Designing a nanobody against rice bifunctional nuclease 1

The target was the BFN domain of bifunctional nuclease 1 from Oryza sativa subsp. japonica: CVQNNPRVLRLRDSAPHHAIVLKMEDGSDLLLPIIVMETPSIMLLAALRNIRIPRPTIYNVVKEMTERMGYAVRLVRITEMVHDAYYSRLYLAKIGNEEETISLDLKPSDAINIAFRCKVPIQVNRRIAYNNGLKV

The starting binder was a nanobody (VHH): EVQLVESGGRLVRTGGSLRLSCAASGDAFSIVQYGWFRQAPGKEREVVAEIERFSTSGWHADFVKGRFTISRDNAKNTVYLQMNSLKPEDTAVYYCAAGSPYSDGNDYDHWGQGTQVTVSS

Co-folded model of the target and the binder:
């Protein structure tokens, strides 16, 4: 359940909705749409399109700050769904010692934005992907 | 290197209860999830339950739902399987497994030696 190529989708028919779509790269070809707020979706889209932003985004600040404190982001993992909301964790490891790790809870939209900018994997718990994924 | 050591397997009577423990030790990778598996003689290994390292509840296979409960105590690097209402068909070697961030295409890359659970009539 490793995903390195998130996509942003806008669902417009009856009400404005934004989704980040994760394609599973484990041979299942499942698509996992995650409904997100507009601002994180736009920020991800800008990053996906390599649009230069004059001032650093909060996601760039997180990357820089953790690195200056001696930790590197290593992955984001979508871990569970509770009452139609997805949960995720951001995992970091100490630079020079991969065994020393920390993690924190984050909304998937923010975690995915960070993972893309850090160029690290986005994992999805297998049960989440199978239970909620759409067959292509 | 992560080492997983199961404990708590023993002989119990039908309808009894048992709690399995799995302690994780060594030069651990960041463990992202734990699983309990079992294998009865002559059968394929099958998943019993899984839990994300920081989740408070887990997933349970249908054949144990309502009877078994996976849990974890991260302060002790330990995962548990509470087994209630045991049946003879639950007789198997139970294995603890852990997945790390490096397990592309395989959710579990560390396995314990197993602990035998036997449920008598």
């Amino acid at each position: 359940c490793v995903q390195n190529n998130p996509r942003v989708l806008r669902l417009r028919d009856s009400a404005p909705h934004h989704a980040i779509v994760l394609k599973m790269e484990d041979g299942s070809d499942l698509l996992l749409p995650i409904i997100v707020m507009e601002t994180p979706s736009i920020m991800l889209l800008a990053a996906l399109r390599n649009i230069r932003i004059p001032r650093p985004t909060i996601y760039n600040v997180v990357k820089e700050m953790t690195e200056r404190m001696g930790y590197a982001v290593r992955l984001v993992r979508i871990t569970e769904m509770v009452h139609d909301a997805y949960y995720s964790r951001l995992y970091l490891a100490k630079i020079g010692n991969e065994e020393e790790t920390i993690s924190l809870d984050l909304k998937p939209s923010d975690a995915i934005n960070i993972a893309f900018r850090c160029k690290v994997p986005i994992q999805v718990n297998r049960r989440i992907a199978y239970n909620n994924g759409l067959k292509v | 290197e992560v080492q997983l050591v199961e404990s708590g397997g023993r002989l119990v009577r039908t309808g009894g209860s048992l709690r399995l423990s799995c302690a994780a030790s060594g030069d651990a990778f960041s463990i992202v999830q734990y699983g309990w598996f079992r294998q009865a003689p002559g059968k394929e290994r099958e998943v019993v339950a899984e839990i994300e390292r920081f989740s408070t509840s887990g997933w349970h296979a249908d054949f144990v739902k309502g009877r078994f409960t996976i849990s974890r105590d991260n302060a002790k690097n330990t995962v548990y399987l509470q087994m209630n209402s045991l049946k003879p068909e639950d007789t198997a070697v139970y294995y603890c497994a852990a997945g790390s961030p490096y397990s592309d295409g395989n959710d579990y890359d560390h396995w314990g030696q197993g602990t035998q659970v036997t449920v008598s009539s």

The site centered on target strands carrying L75, R77, T79, E80, R89 and Y91. Around them lay helix residues R126 and R127, an acidic loop with E98 and E99, and the N-terminal segment from C1 to N4. Numbering is sequential along each chain and follows no antibody scheme.

All structures and outcomes here came from a prediction model rather than measurement, and may not reflect real binding. Each trial mutated the best design so far, called the reference, which was replaced only when a variant beat it.

Trial 1 combined Q33L+W59D+Y102N. The binder's Q33 in CDR1 had hydrogen-bonded to target R77, W59 in CDR2 had rested against R127, and Y102 in CDR3 had grazed E98. The predicted effect on binding was severely detrimental. The model could not place the variant reliably, leaving its contacts unknown. Losing the hydrogen bond or either aromatic side chain could have contributed.

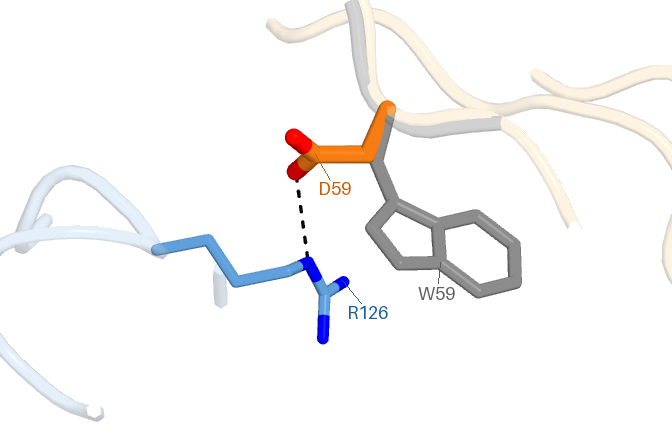
W59D near target R126, with the old binder overlaid on the new pose (old side chain gray, new orange, target residues blue). Here and below, any dashes link polar atoms that lie close in one sampled model; the text counts only contacts that most of the models share.

Trial 2 made A28T+S55G+D107E. In the binder, A28 in CDR1 had no regular partner, S55 in CDR2 had hydrogen-bonded to target E80, and D107 in CDR3 had formed a salt bridge with R126. Against the reference, predicted binding was weaker. The binder shifted, G55 only brushed E80, and E107 bonded to the backbone of target C1 while lying against R126 without a salt bridge. The lost polar links may have outweighed the new ones.

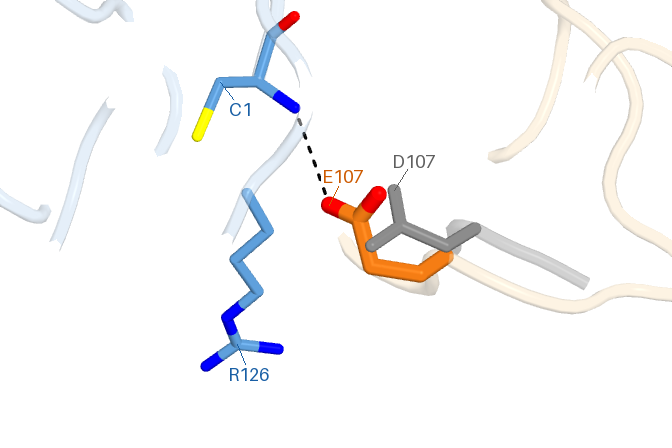
D107E with target C1 and R126.

Trial 3 tested F54Y in CDR2, where the phenylalanine had lain against target R89, Y91 and S103. Basically, the mutation left predicted binding about where it was. Y54 kept R89 and Y91, and a shift in pose brought binder F29 against target E99 and E100 but broke the backbone hydrogen bond from binder P101 to Q123. Gains and losses plausibly cancelled.

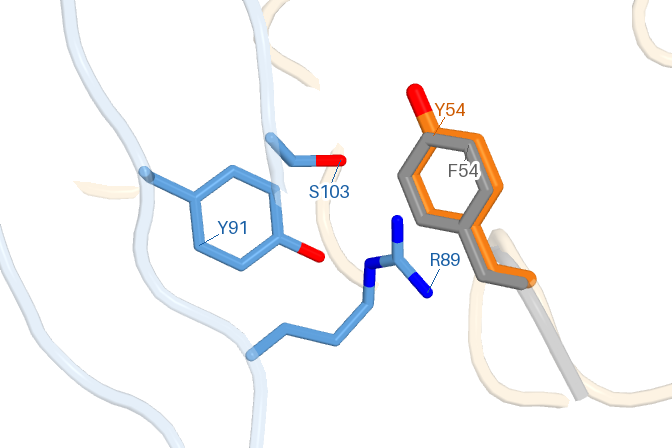
F54Y with target R89, Y91 and S103.

Trial 4 introduced V32W+R53Y+F54H. The binder's V32 in CDR1 had nestled against target R77 and Y91, R53 in CDR2 had made no lasting contact, and F54 had covered R89, Y91 and S103. According to the model, the set likely diminished binding greatly. No dependable pose emerged. Tryptophan may have been too bulky for the valine's place, although that mutation was never tested alone.

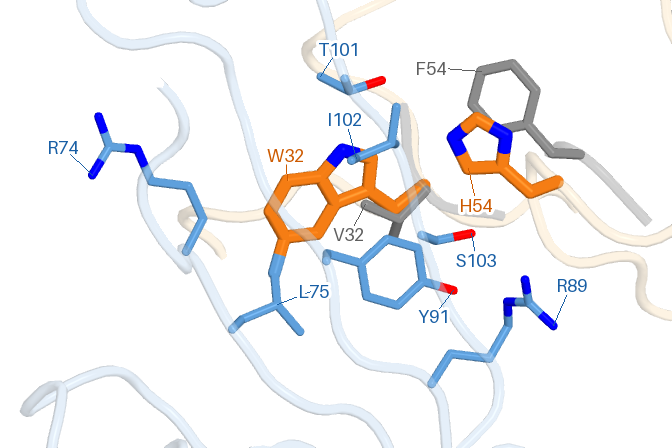
F54H and V32W with target residues including L75, R89 and Y91, the old binder overlaid on the new pose.

Trial 5 made F29R+E50D+E52Q. The binder's F29 in CDR1 had skimmed target E99. In CDR2, E50 had formed a salt bridge with R127, while E52 had formed one with R77, touched T79 and hydrogen-bonded to N125. The computed effect on binding was strongly detrimental, and the binder's placement became uncertain. Shortening one acid, neutralizing another and adding an arginine probably made a poor match for this arginine-rich surface.

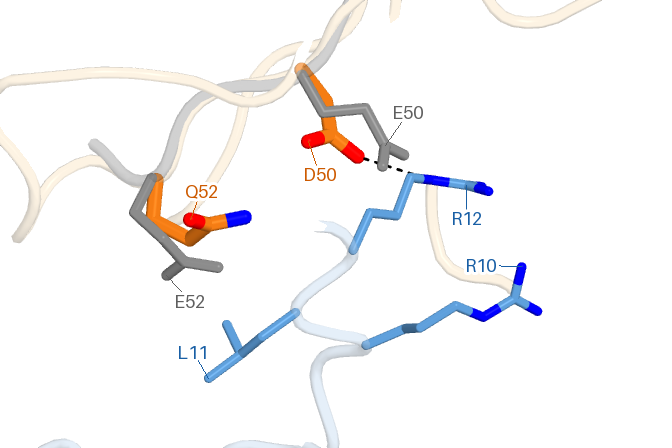
E52Q and E50D with target R10, L11 and R12, the old binder overlaid on the new pose.

Trial 6 combined S30L+Y102K+D107H. The binder's S30 in CDR1 and Y102 had only brushed target T101 and E98, respectively, whereas D107 had paired with R126. Compared with the reference, binding was expected to be far weaker. There was no trustworthy complex to inspect, but removing an acid and adding a lysine may have made CDR3 too positive for the nearby arginines.

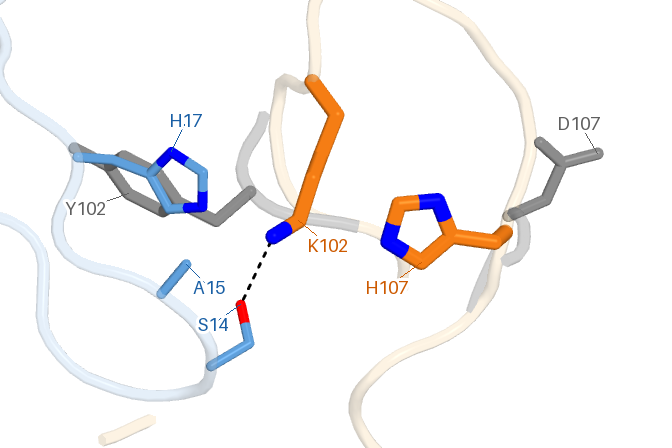
Y102K and D107H with target S14, A15 and H17, the old binder overlaid on the new pose.

Trial 7 tested F29N+E52Q+D104M. The binder's F29 had lightly touched target E99, as D104 in CDR3 had V2, while E52 had engaged R77, T79 and N125. In short, the set pushed predicted binding sharply downward. The pose was unresolved. Sharing E52Q with trial 5 cast suspicion on the lost salt bridge to R77, though neither trial isolated it.

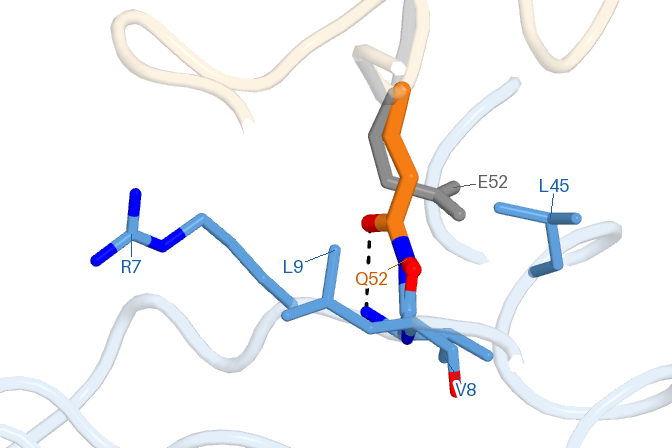
E52Q with target R7, V8, L9 and L45, the old binder overlaid on the new pose.

Trial 8 made F54E, putting an acid in place of the ring that had met target R89, Y91 and S103. From what the model said, this likely had little effect on binding. E54 touched only R89, without a salt bridge, and a few contacts elsewhere were exchanged. The aromatic ring was apparently dispensable.

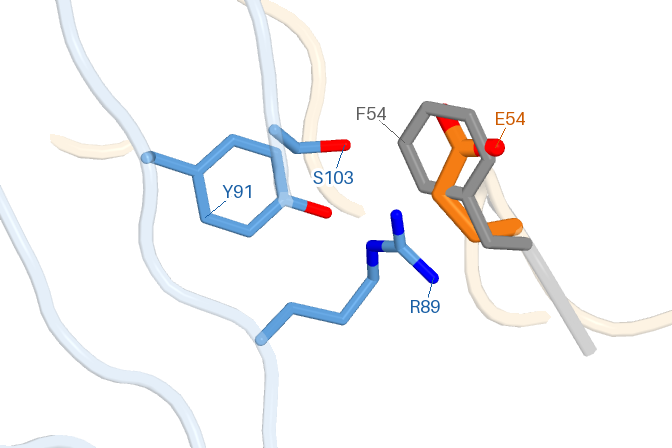
F54E with target R89, Y91 and S103.

Trial 9 introduced F54Y+S55A+D107T. The binder's F54 had leaned on target R89, Y91 and S103, S55 had bonded to E80, and D107 had paired with R126. The modelled effect on binding was highly unfavorable, with no reliable docking arrangement. Since F54Y alone had been tolerated, the likelier causes were the lost charge at 107, the lost hydroxyl at 55, or the combination.

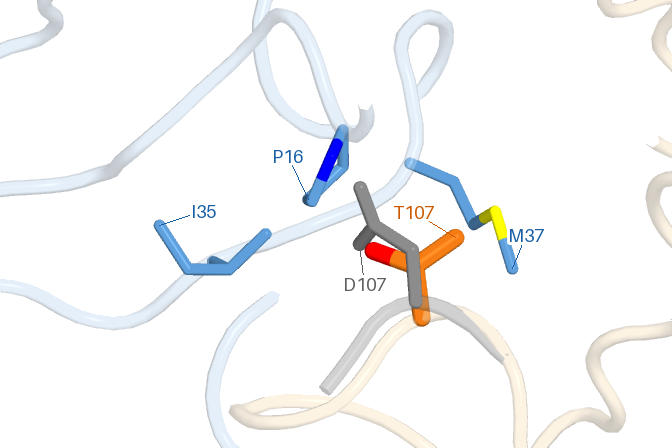
D107T with target P16, I35 and M37, the old binder overlaid on the new pose.

Trial 10 combined F54D+S55A+P101V. The binder's F54 and S55 had the same partners as before, and P101 in CDR3 had sat against target L75 with its backbone bonded to Q123. Relative to the reference, predicted binding was weaker. D54 gained a salt bridge with R89 and a hydrogen bond to S103, and V101 kept L75, but the pose moved and the bonds to E80 and Q123 disappeared. The new salt bridge seemingly could not offset those changes.

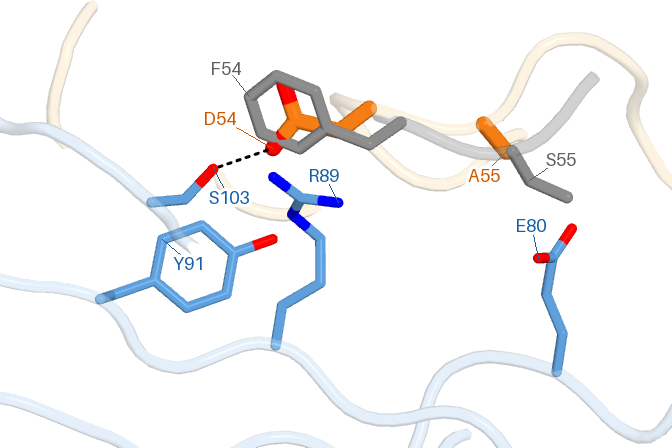
F54D and S55A with target E80, R89, Y91 and S103.

Trial 11 made Q33E+P101V+G105N. The binder's Q33 had hydrogen-bonded to target R77, P101 had contacted L75 and Q123, and G105 in CDR3 had just reached R126. Basically, the set pushed predicted binding upward, and it became the reference. E33 formed salt bridges with R77 and R126, V101 spanned L75 and Y91, and N105 made a backbone-to-backbone hydrogen bond with C1. Target R126 also switched from binder D107 to E50, and binder Y102 engaged E98. Better charge matching and broader nonpolar contact were plausible reasons, but their shares could not be separated.

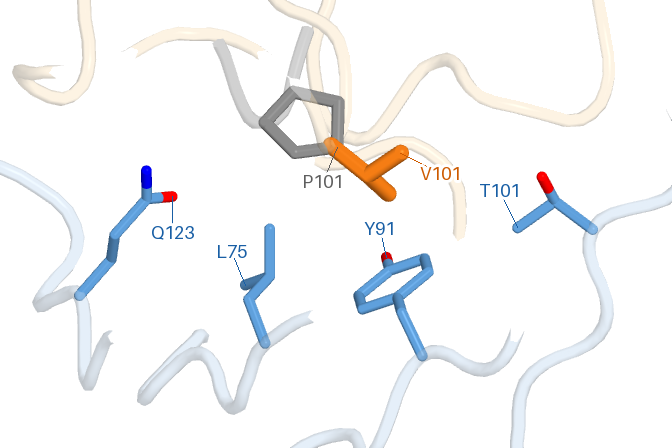
P101V with target L75, Y91, T101 and Q123.

Trial 12 tested E50W, replacing a glutamate that now bridged target R126 and R127. The model indicated that this likely diminished binding greatly. It found no convincing pose. A large neutral ring could not reproduce those salt bridges and may also have crowded the interface.

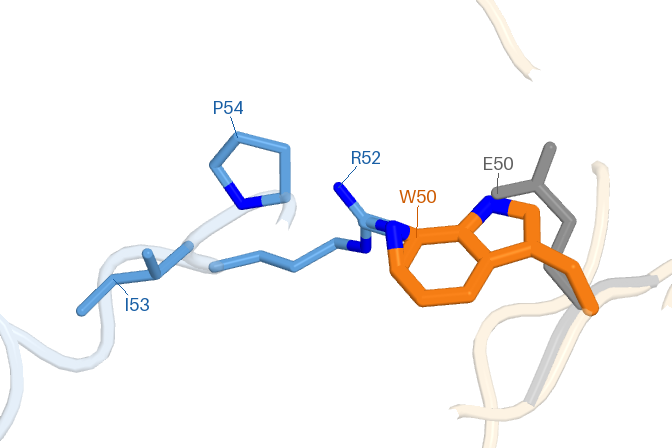
E50W with target R52, I53 and P54, the old binder overlaid on the new pose.

Trial 13 repeated F54Y in the newer reference, where F54 had rested only on target R89. The predicted effect on binding was essentially neutral. Y54 retained that contact, although hydrogen bonds from binder S55 to target E80 and from binder Y108 to R126 were lost. Again the added hydroxyl seemed to offer no net benefit.

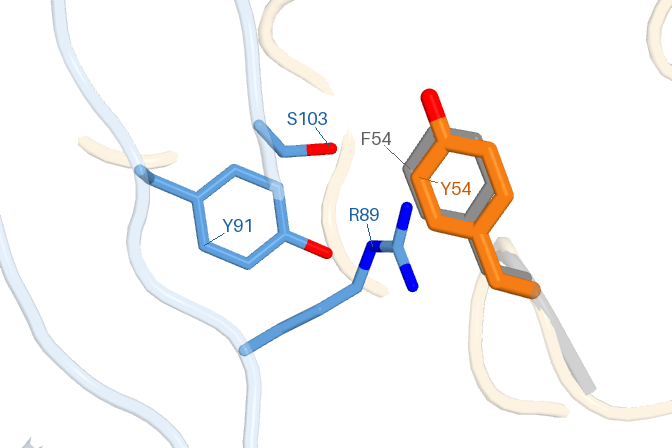
F54Y with target R89, Y91 and S103.

Trial 14 introduced S30T+F54Y+S55A. The binder's S30 had grazed target T101, F54 had touched R89, and S55 had bonded to E80. Against the reference, computed binding was roughly equivalent. T30 stayed peripheral, Y54 added a hydrogen bond to S103, and A55 settled against E80. The serine hydroxyl at 55 thus appeared unnecessary in this setting.

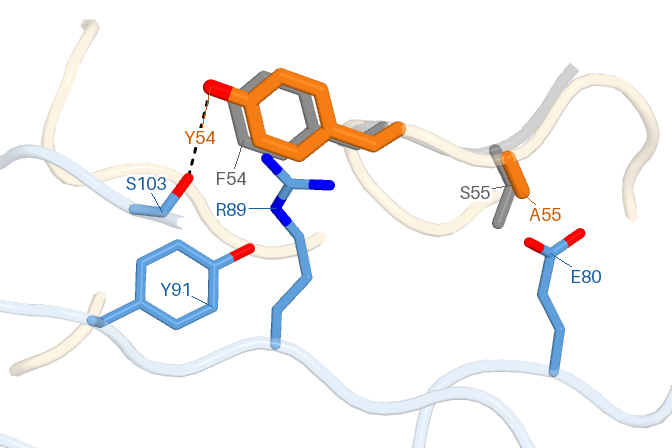
F54Y and S55A with target E80, R89, Y91 and S103.

Trial 15 made E52L. The glutamate had paired with target R77, hydrogen-bonded to N125 and lain against T79. Put simply, the mutation drove predicted binding steeply downward, and the binder could no longer be positioned with confidence. Leucine offered similar bulk without charge or side-chain hydrogen bonding. Together with the sets containing E52Q, this suggested that the carboxylate itself mattered.

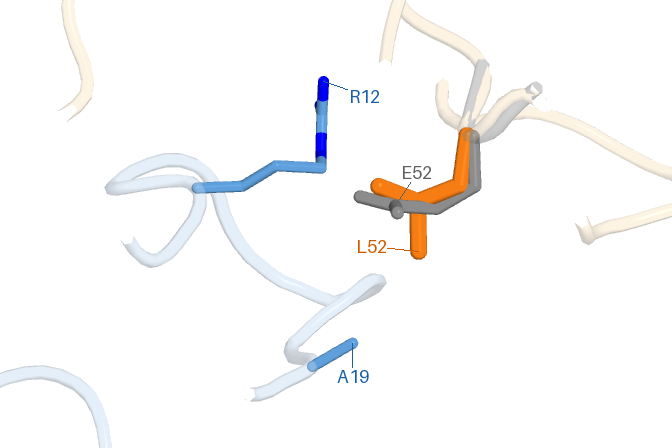
E52L with target R12 and A19, the old binder overlaid on the new pose.

Trial 16 combined S55A+T56S+G99K. The binder's S55 had bonded to target E80, while T56 in CDR2 and G99 in CDR3 had lacked consistent partners. By the model's account, the set likely enhanced binding, and it became the reference. A55 lay against E80, which S56 brushed. Binder E33 gained a hydrogen bond to target N125, and R126 paired with D107 again instead of E33 and E50. Yet K99 put a positive charge near target R77 and R126, normally a liability, so the contacts did not clearly explain the gain.

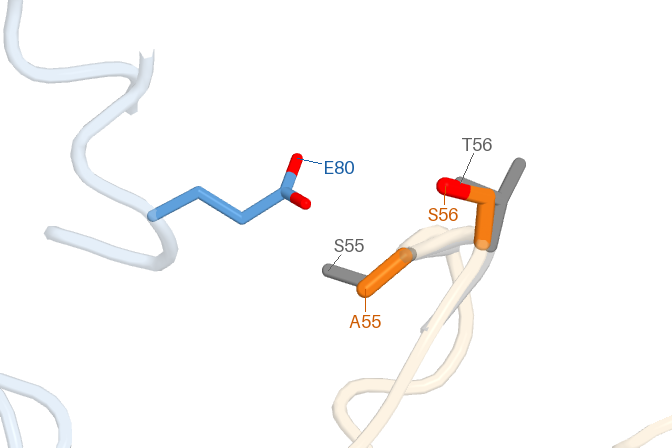
S55A and T56S with target E80.

Trial 17 tested F29S in CDR1, where the phenylalanine had by now come to rest on target T101. Compared with the reference, predicted binding was stronger, and the mutation was carried forward. S29 kept the contact and added a hydrogen bond to the T101 backbone. A small hydroxyl-bearing side chain probably suited this accessible stretch of strand better than a large nonpolar ring.

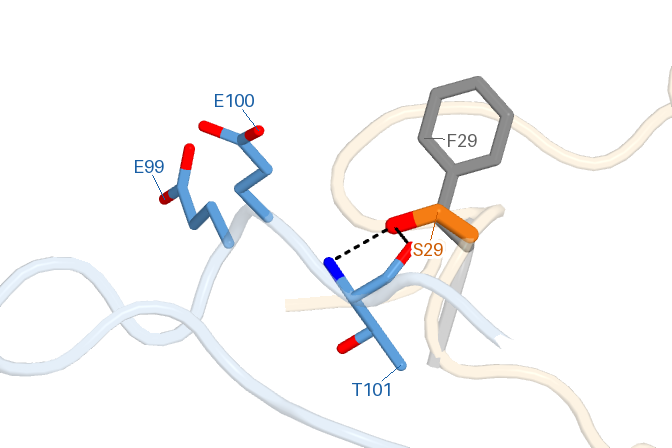
F29S with target E99, E100 and T101.

Trial 18 made D27I+N105Y+N106V. The binder's D27 in CDR1 had touched target E99. In CDR3, N105 had contacted V2 and bonded to N4, while N106 had lain against Q123 and hydrogen-bonded to R77, the V124 backbone and, through its own backbone, R126. Overall, the set pushed predicted binding downward. I27 still met E99 and Y105 spread over the target's N-terminus, but V106 kept only the backbone bond to R126, and binder S29 lost T101. Removing the amide at 106 was a plausible cause, though it was not isolated.

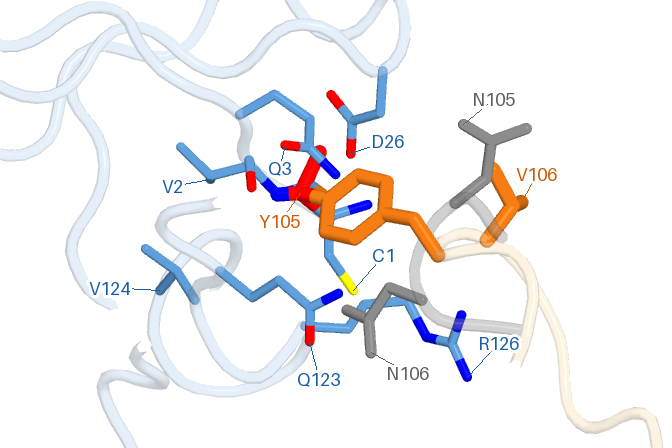
N105Y and N106V with target residues including C1, V2, Q123, V124 and R126.

The best design came from trial 17, carried F29S+Q33E+S55A+T56S+G99K+P101V+G105N, and was predicted to bind far better than the start: EVQLVESGGRLVRTGGSLRLSCAASGDASSIVEYGWFRQAPGKEREVVAEIERFASSGWHADFVKGRFTISRDNAKNTVYLQMNSLKPEDTAVYYCAAKSVYSDNNDYDHWGQGTQVTVSS

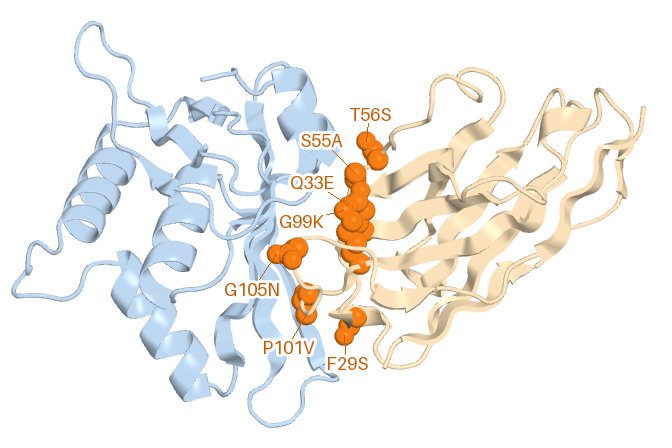
The whole final complex, with the target pale blue, the binder pale orange and side chains that differ from the start as orange spheres.

Above all, the predictions favored binder acids facing the target's arginines: E52 and E33 at R77, and E50 at R127. Single mutations gave the clearest evidence for E50 and E52. D107 near target R126 also seemed worth keeping, since every set that changed it fared worse. Around this charged core, the favored design placed compact nonpolar V32 and V101 against target Y91, with V101 also reaching L75, and laid W59 against R127. It used serine at 29 to bond to the target's T101 backbone, and asparagines at 105 and 106 to bond to target N4, R77 and V124.

Binder position 54 was permissive, accepting tyrosine or glutamate without predicted gain. The predictions argued against hydrophobic replacements at 50 and 52 and, less certainly, against bulk at 32 or removal of the amide at 106.